# An antibody Fv against an AsnC/Lrp-domain protein

The starting design was an antibody Fv whose heavy chain (HC) sat mainly on the target's helices, while its light chain (LC) shared that surface and reached onto a neighboring strand. The target was a bacterial protein containing an AsnC/Lrp transcription regulator ligand-binding domain.

Target: MATLPDKKQDFQWGVWVWIKWKPGAPEGAWNHWKSLSEVKQAWSTSGQWDCALWVDVQDPEAVEQFVWKEIRSNSWVEKTDTNWAKKWW

Starting design: VH: QVQLQQSGTELMRPGASVKISCKAFGYTFTKYGINWMKQRPGQGLDWIGYINTSREYETNNRKFKGKATLTVDRSSSTAYMELSSLTSEDSAVYYCARMDYKPFAFDYWGQGTLVTVSA VL: DIVLTQSPTYLAVSLGQRATISCRASESLLNDGRIYMHWYQQKPGQPPKLLIYRISKLNSGIPARFSGSGSRTDFTLTINPVETDDVATYYCQQMTYMPITFGSGTKLEIK

Here is the predicted structure of the unmutated complex.
Amino acid sequence: MATLPDKKQDFQWGVWVWIKWKPGAPEGAWNHWKSLSEVKQAWSTSGQWDCALWVDVQDPEAVEQFVWKEIRSNSWVEKTDTNWAKKWW
Amino acid sequence: QVQLQQSGTELMRPGASVKISCKAFGYTFTKYGINWMKQRPGQGLDWIGYINTSREYETNNRKFKGKATLTVDRSSSTAYMELSSLTSEDSAVYYCARMDYKPFAFDYWGQGTLVTVSA
Amino acid sequence: DIVLTQSPTYLAVSLGQRATISCRASESLLNDGRIYMHWYQQKPGQPPKLLIYRISKLNSGIPARFSGSGSRTDFTLTINPVETDDVATYYCQQMTYMPITFGSGTKLEIK
Repeated sequence: MATLPDKKQDFQWGVWVWIKWKPGAPEGAWNHWKSLSEVKQAWSTSGQWDCALWVDVQDPEAVEQFVWKEIRSNSWVEKTDTNWAKKWW
Repeated sequence: QVQLQQSGTELMRPGASVKISCKAFGYTFTKYGINWMKQRPGQGLDWIGYINTSREYETNNRKFKGKATLTVDRSSSTAYMELSSLTSEDSAVYYCARMDYKPFAFDYWGQGTLVTVSA
Repeated sequence: DIVLTQSPTYLAVSLGQRATISCRASESLLNDGRIYMHWYQQKPGQPPKLLIYRISKLNSGIPARFSGSGSRTDFTLTINPVETDDVATYYCQQMTYMPITFGSGTKLEIK
């Protein structure tokens, strides 16, 4: 019986930040976010949201501060939604 | 003791520029935001803009685009607001305020700077 | 932009009575599970002073006779009992949405 080389990663909780732009947002409205070490991934999305950021912040209070301070303070951001998430695999 | 001390009264001519300072005392300057407000005599408060003091990232109210520029000098714990192309509509008291990111409120305000623009 | 409509514009209240000030937002201030709505007091010749943050939380050093309530679009500042030191203009303010906006103000007087 062969043992599969299967490492079950114990992924940590992280945060998705979903963003809706105001109408007319220019290209590069997101440029500030590229400089943020907490932002690990950035995705364009379809549906009711325009983009999503994977944010590596573990403390709930620190997440709220980060979201307002760095994301919602952007004048082109209309709305956000913050979701805790953990990979299954 | 937390305090914001603003520069003094400015008597200005139309078309000139003015730079108002807001010096912070009694706290770590880069841990809090700075916001600027305009208040005309007998009128309410208009938010001019916000500056992230640790990153020097500025967000201005569209109403003040091209009018106000926000900067900081972290070494002196001082925020600045420059008003350009002054008109009589810019005559007001201008306030700086510290924004505490925990409650997300303006917990300490400067004493205000009166700017008067006359021909 | 979010418009904050305060009522009444002028309020005269007898010493020792209750004052109630209303702030109505043009749309819900609830986003991302949070409402950033605050109350400030401003006396003539002075900067505004933070009274209440996040609807109902009392700022340090503010007397317990000040209270705040509300949700989504409708918010209330209550002063009970009213004292002479409370003669001022009161502003609501939101920062859930950019740009940050203030209410038009309510002047409180003692009759």

Every structure and outcome here was computed, and no binding measurements were involved. Numbering runs sequentially along each chain, without an antibody scheme, and residues lacking an HC or LC label belong to the target.

Both chains gathered around the target's Trp68. Nearby, Glu61, Glu64 and Glu70 formed salt bridges with the antibody, and the first LC loop hydrogen-bonded to the strand at Thr80 and Thr82. Each round was compared with the reference, the best design up to that point.

## Round 1: HC Tyr57Thr/Tyr101Phe

We began with two tyrosines: HC Tyr57 rested on His32, and HC Tyr101 lay against Gln65 and Lys69. Predicted binding was essentially unchanged, and neither substitution was kept. The threonine only grazed His32, while the phenylalanine retained its neighbors and added Trp68. The HC Tyr57 ring and HC Tyr101 hydroxyl seemed dispensable, although opposing effects could have cancelled.

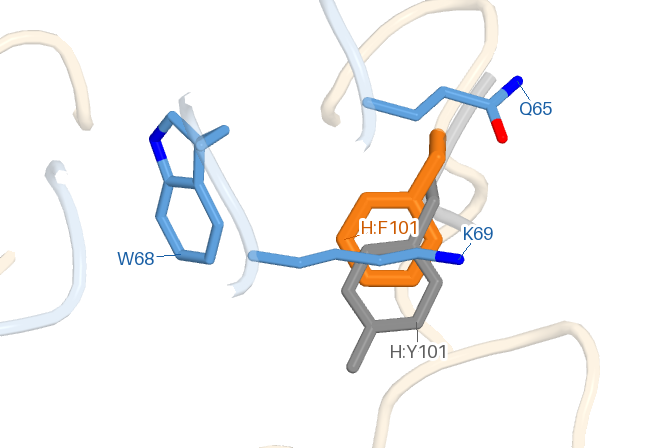
HC Tyr101Phe beside Gln65, Trp68 and Lys69, with the old side chain gray, the new one orange and target residues blue. In every panel, a dashed line is a polar contact in that particular model; the text goes by what most predictions agree on, which may be fewer bonds.

## Round 2: LC Thr96Tyr

LC Thr96 hydrogen-bonded to Arg72 through its backbone. With tyrosine there, the design ranked far worse. The complex could not be modelled reliably, so no contacts were available to explain the drop.

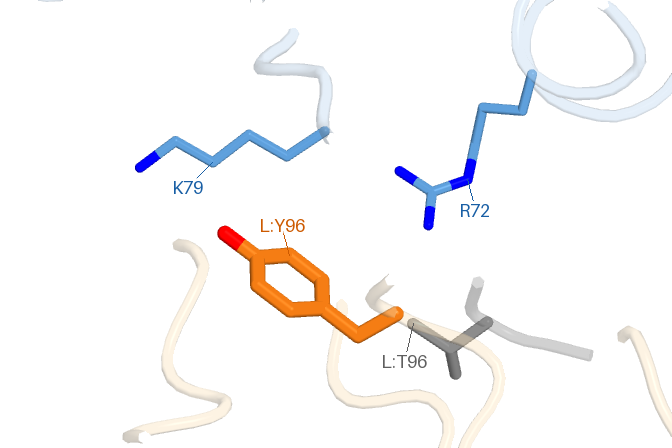
LC Thr96Tyr with Arg72 and Lys79.

## Round 3: HC Phe104Ile

In the third HC loop, isoleucine replaced a phenylalanine that leaned on Glu64, Gln65 and Trp68. This was predicted to improve binding, and the design became the reference. Isoleucine kept Glu64 and Trp68 but released Gln65, while HC Tyr50 gained a hydrogen bond to the Lys69 backbone and HC Ser54 also bonded to that lysine. The smaller hydrophobic side chain may have let the heavy chain settle more snugly on the helix.

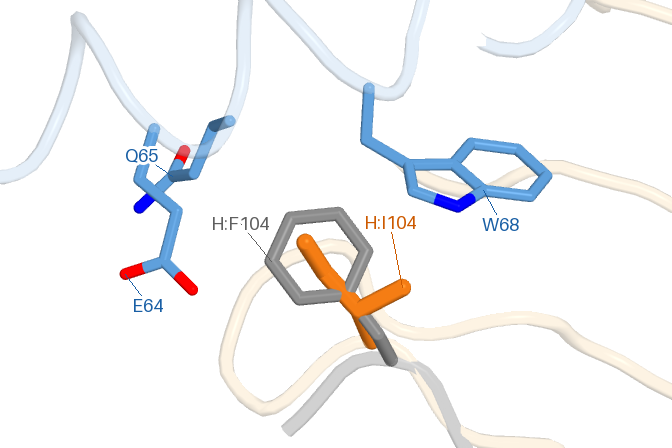
HC Phe104Ile with Glu64, Gln65 and Trp68.

## Round 4: HC Thr59Ile

HC Thr59 touched Ser75 and hydrogen-bonded to the Ser73 backbone. Isoleucine at this position was strongly disfavored by the calculation. It merely rested against Ser73, and a new contact between HC Tyr101 and Trp68 did not compensate. Since both side chains are beta-branched, losing the hydroxyl and its hydrogen bond was the likely cause.

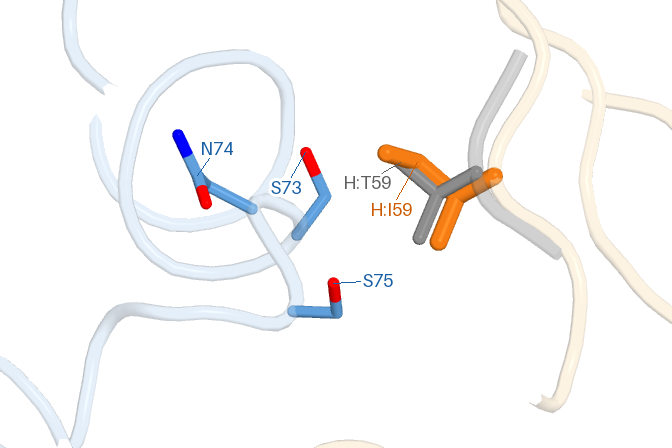
HC Thr59Ile with Ser73, Asn74 and Ser75.

## Round 5: LC Asp32Gln

Over on the strand, LC Asp32 hydrogen-bonded to Thr80 and Thr82, including the latter's backbone, while sitting near the like-charged Asp81. Substituting the longer, neutral glutamine greatly reduced predicted binding. No dependable arrangement of the complex emerged, so we can only infer that aspartate's hydrogen bonds outweighed any repulsion.

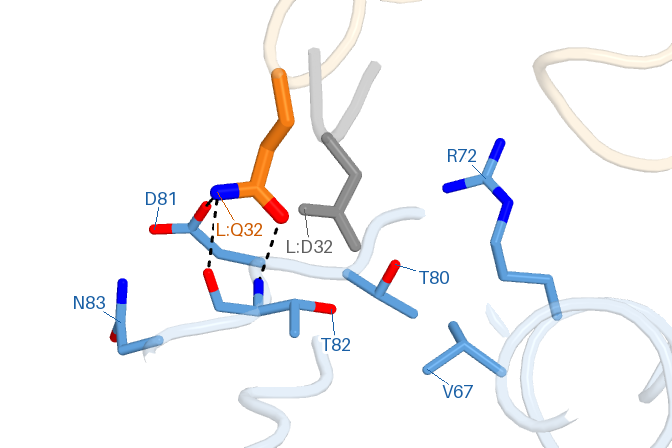
LC Asp32Gln with Arg72, Thr80, Asp81 and Thr82.

## Round 6: HC Asn52Tyr/LC Tyr36Arg

HC Asn52 touched Lys69 and hydrogen-bonded to Glu70, while LC Tyr36 bonded to Glu64 and lay against Trp68. Replacing both was predicted to be highly deleterious. The arginine formed a salt bridge with Glu64 but left Trp68, and the new tyrosine kept only Lys69. The antibody shifted, gaining LC hydrogen bonds to Asp81 and Arg72 but losing those acquired in round 3. The new bonds apparently could not repay the disrupted fit, though neither substitution could be blamed alone.

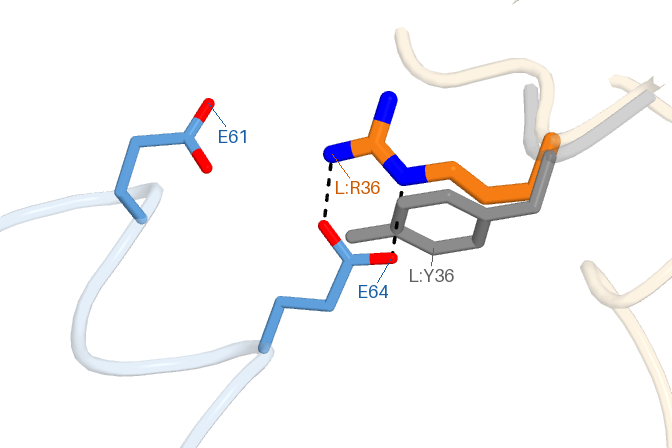
LC Tyr36Arg with Glu61 and Glu64, the old binder superimposed on the new pose.

## Round 7: HC Tyr101Trp

Next, the ring lying against Gln65 and Lys69 was enlarged to tryptophan. The design ranked worse. Tryptophan kept both contacts and reached Trp68, but neighboring HC Lys102 lost its salt bridge to Glu61. Phenylalanine had also reached Trp68, with no net penalty in round 1, so the extra bulk and lost salt bridge were likelier explanations.

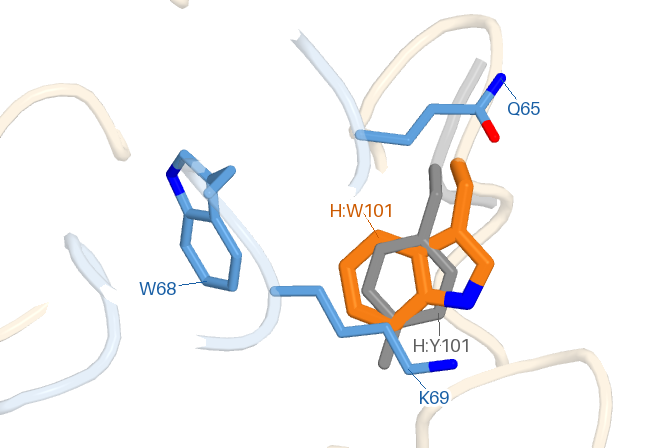
HC Tyr101Trp with Gln65, Trp68 and Lys69.

## Round 8: HC Met99Leu/LC Thr96Tyr

HC Met99 pressed against Trp68, and the LC Thr96 backbone bonded to Arg72. Together, these substitutions were predicted to impair binding severely. Leucine scarcely reached Trp68, although tyrosine preserved the backbone bond. The antibody moved, and its second HC loop traded its hydrogen bonds to Lys69 and Glu70 for different ones to the helix backbone. Given round 2, the tyrosine may have been enough to cause the drop, leaving leucine's share unknown.

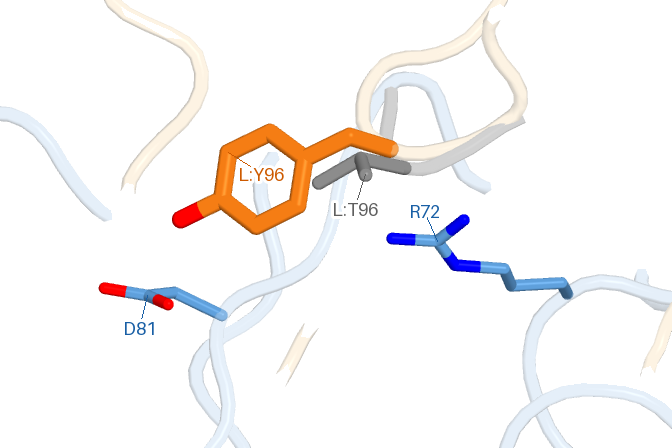
LC Thr96Tyr with Arg72 and Asp81, the old binder superimposed on the new pose.

## Round 9: LC Asn31Asp/Arg34His

LC Asn31 touched Lys79 and hydrogen-bonded to Arg72 and the Thr80 backbone, while LC Arg34 formed a salt bridge with Glu64. With both replaced, predicted binding was improved, and the pair joined HC Ile104 in the reference. Aspartate retained the backbone bond and formed salt bridges with Arg72 and Lys79, while histidine held Glu64 through a hydrogen bond. Placing a negative charge beside these basic residues plausibly helped, but neither substitution was tested alone.

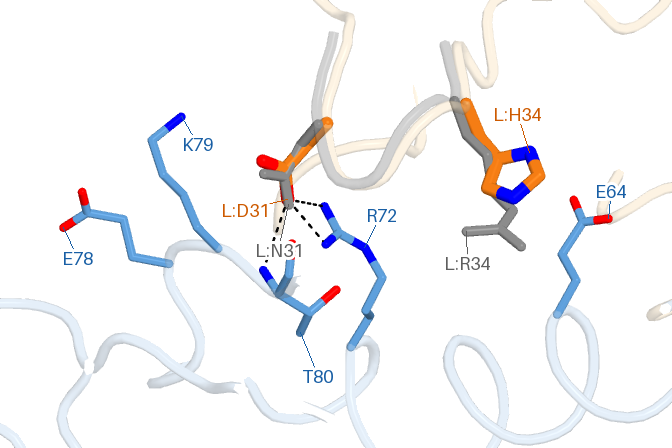
LC Asn31Asp/Arg34His with Glu64, Arg72, Glu78, Lys79 and Thr80.

## Round 10: LC Arg54His

LC Arg54 also formed a salt bridge with Glu64. Histidine here was predicted to be neutral, so arginine stayed. The shorter side chain hardly reached the glutamate. Perhaps the bridge added little because LC His34 and LC Tyr36 already supplied Glu64 with partners.

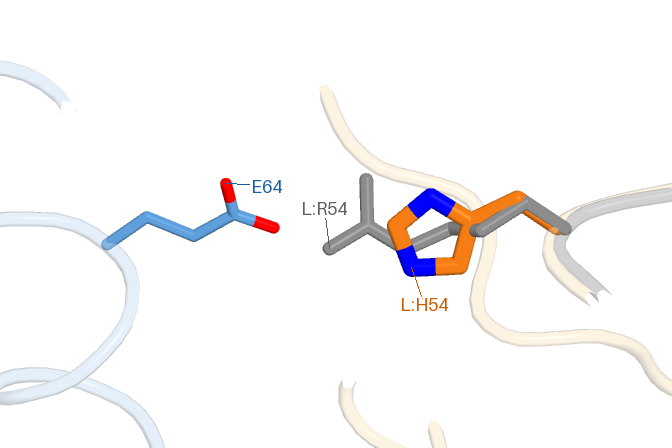
LC Arg54His with Glu64.

## Round 11: HC Glu56Asp

HC Glu56 had no persistent contact with the target. Shortening it to aspartate left predicted binding about the same, and the reference stood. Aspartate found no partner either, and it preserved the charge, which probably explained the result.

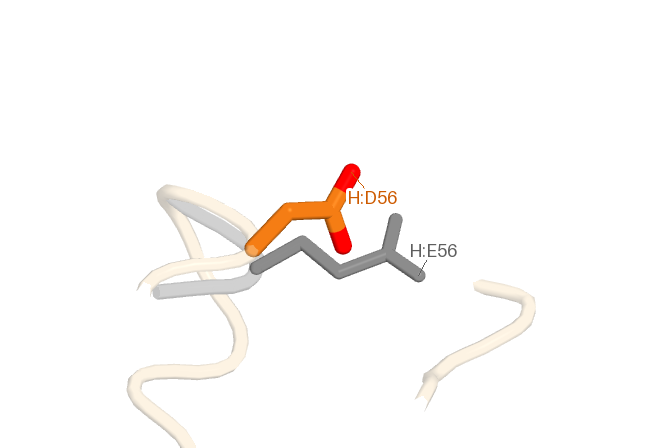
HC Glu56Asp, with no target residue near enough to draw.

## Round 12: LC Asp32Tyr

We returned to the aspartate bonded to Thr80 and Thr82, this time with tyrosine. The substitution was disfavored by the calculation. The ring lay against Trp49 and Asp81 without the threonine hydrogen bonds, and LC His34 left Glu64 for Arg72 and Thr80. Aromatic packing seemed a poor exchange for the polar network.

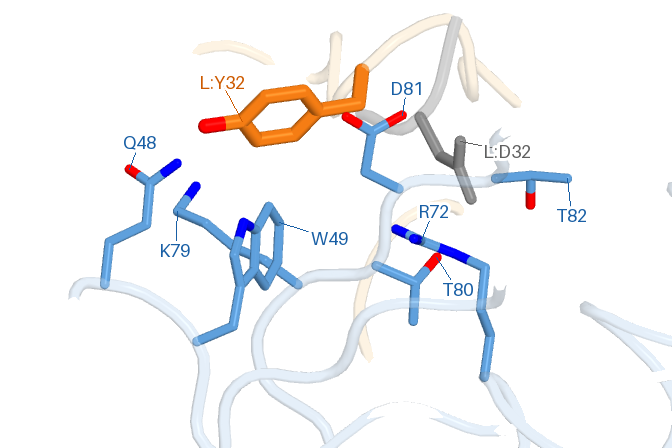
LC Asp32Tyr with Trp49, Arg72, Thr80, Asp81 and Thr82.

## Round 13: LC His34Lys

LC His34 touched Glu64 and hydrogen-bonded to it. The lysine variant ranked about level with the reference and was not carried forward. Lysine stayed against Glu64 without the hydrogen bond. That suggested a tolerant position, and indirectly pointed to LC Asp31 as the larger contributor in round 9.

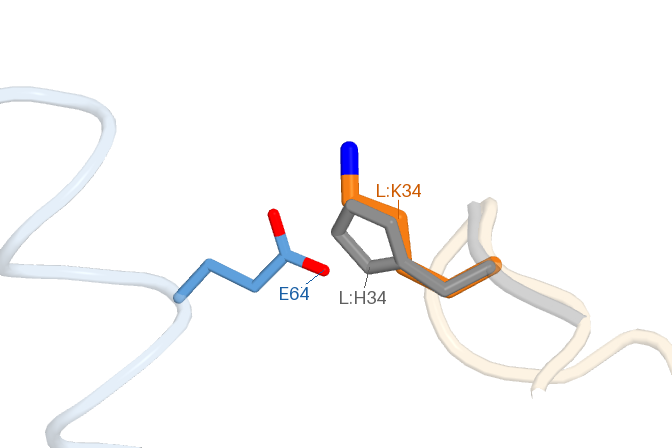
LC His34Lys with Glu64.

## Round 14: LC Asp32Ser

Here a small, polar serine replaced the aspartate spanning Thr80 and Thr82. Predicted binding was sharply reduced. Serine bonded to Asp81 and the Thr82 backbone but lost both threonine side chains, while LC Asp31 gained a bond to Thr80 and lost its packing against Lys79. With glutamine and tyrosine also disfavored, the site appeared to need aspartate's particular reach and hydrogen-bonding geometry.

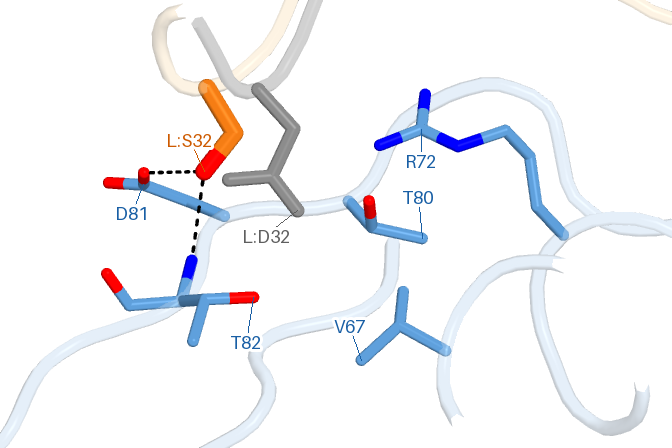
LC Asp32Ser with Val67, Arg72, Thr80, Asp81 and Thr82.

## Round 15: HC Thr30Asn

HC Thr30 only brushed Lys69. Asparagine was predicted to be neutral and was not retained. It made no lasting contact, consistent with a peripheral position that contributed little.

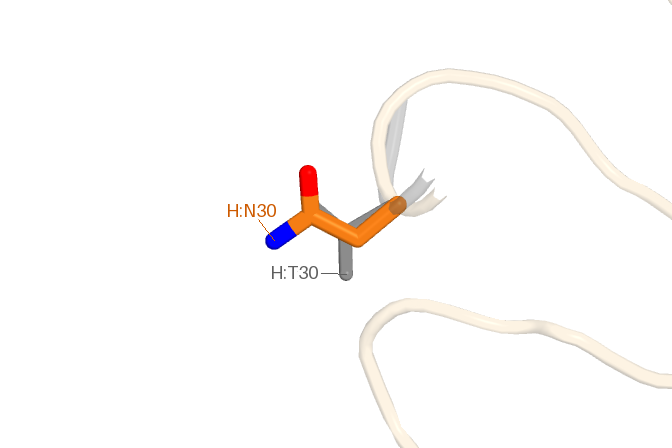
HC Thr30Asn, with no target residue near enough to draw.

## What the predictions favored

The best design was the reference from round 9, carrying HC Phe104Ile and LC Asn31Asp/Arg34His. It ranked better than the start, and its interface was modelled with confidence.

Final design: VH: QVQLQQSGTELMRPGASVKISCKAFGYTFTKYGINWMKQRPGQGLDWIGYINTSREYETNNRKFKGKATLTVDRSSSTAYMELSSLTSEDSAVYYCARMDYKPIAFDYWGQGTLVTVSA VL: DIVLTQSPTYLAVSLGQRATISCRASESLLDDGHIYMHWYQQKPGQPPKLLIYRISKLNSGIPARFSGSGSRTDFTLTINPVETDDVATYYCQQMTYMPITFGSGTKLEIK

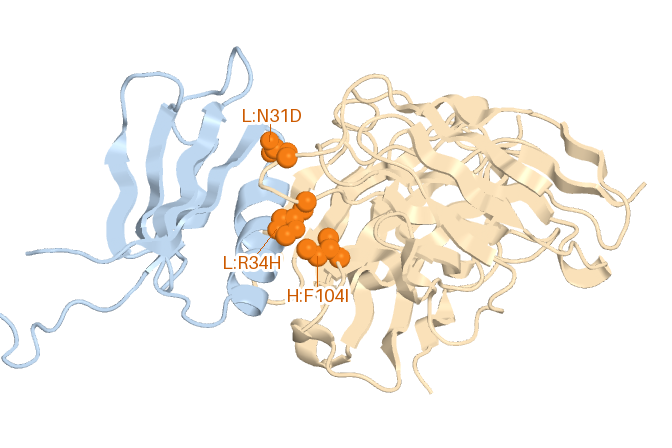
The final complex, with the target pale blue, the binder pale orange and side chains that differ from the start as orange spheres.

The predictions favored a close hydrophobic fit around Trp68, supplied by HC Tyr50, HC Met99 and HC Ile104 together with LC Tyr36 and the third LC loop. Isoleucine was preferred to phenylalanine at HC 104. Along the strand, they favored neighboring aspartates, with LC Asp31 facing Arg72 and Lys79 and LC Asp32 bonding to Thr80 and Thr82. At HC 59, they preferred threonine, whose hydroxyl could reach the Ser73 backbone. Near Glu64, LC 34 and LC 54 each accepted histidine or a longer basic side chain.

The calculations argued against tyrosine at LC 96, tryptophan at HC 101 and the combined HC Asn52Tyr/LC Tyr36Arg substitution. They also disfavored giving up the polar contacts of HC Thr59 or LC Asp32, even when the replacement offered new packing or removed a clash of like charges.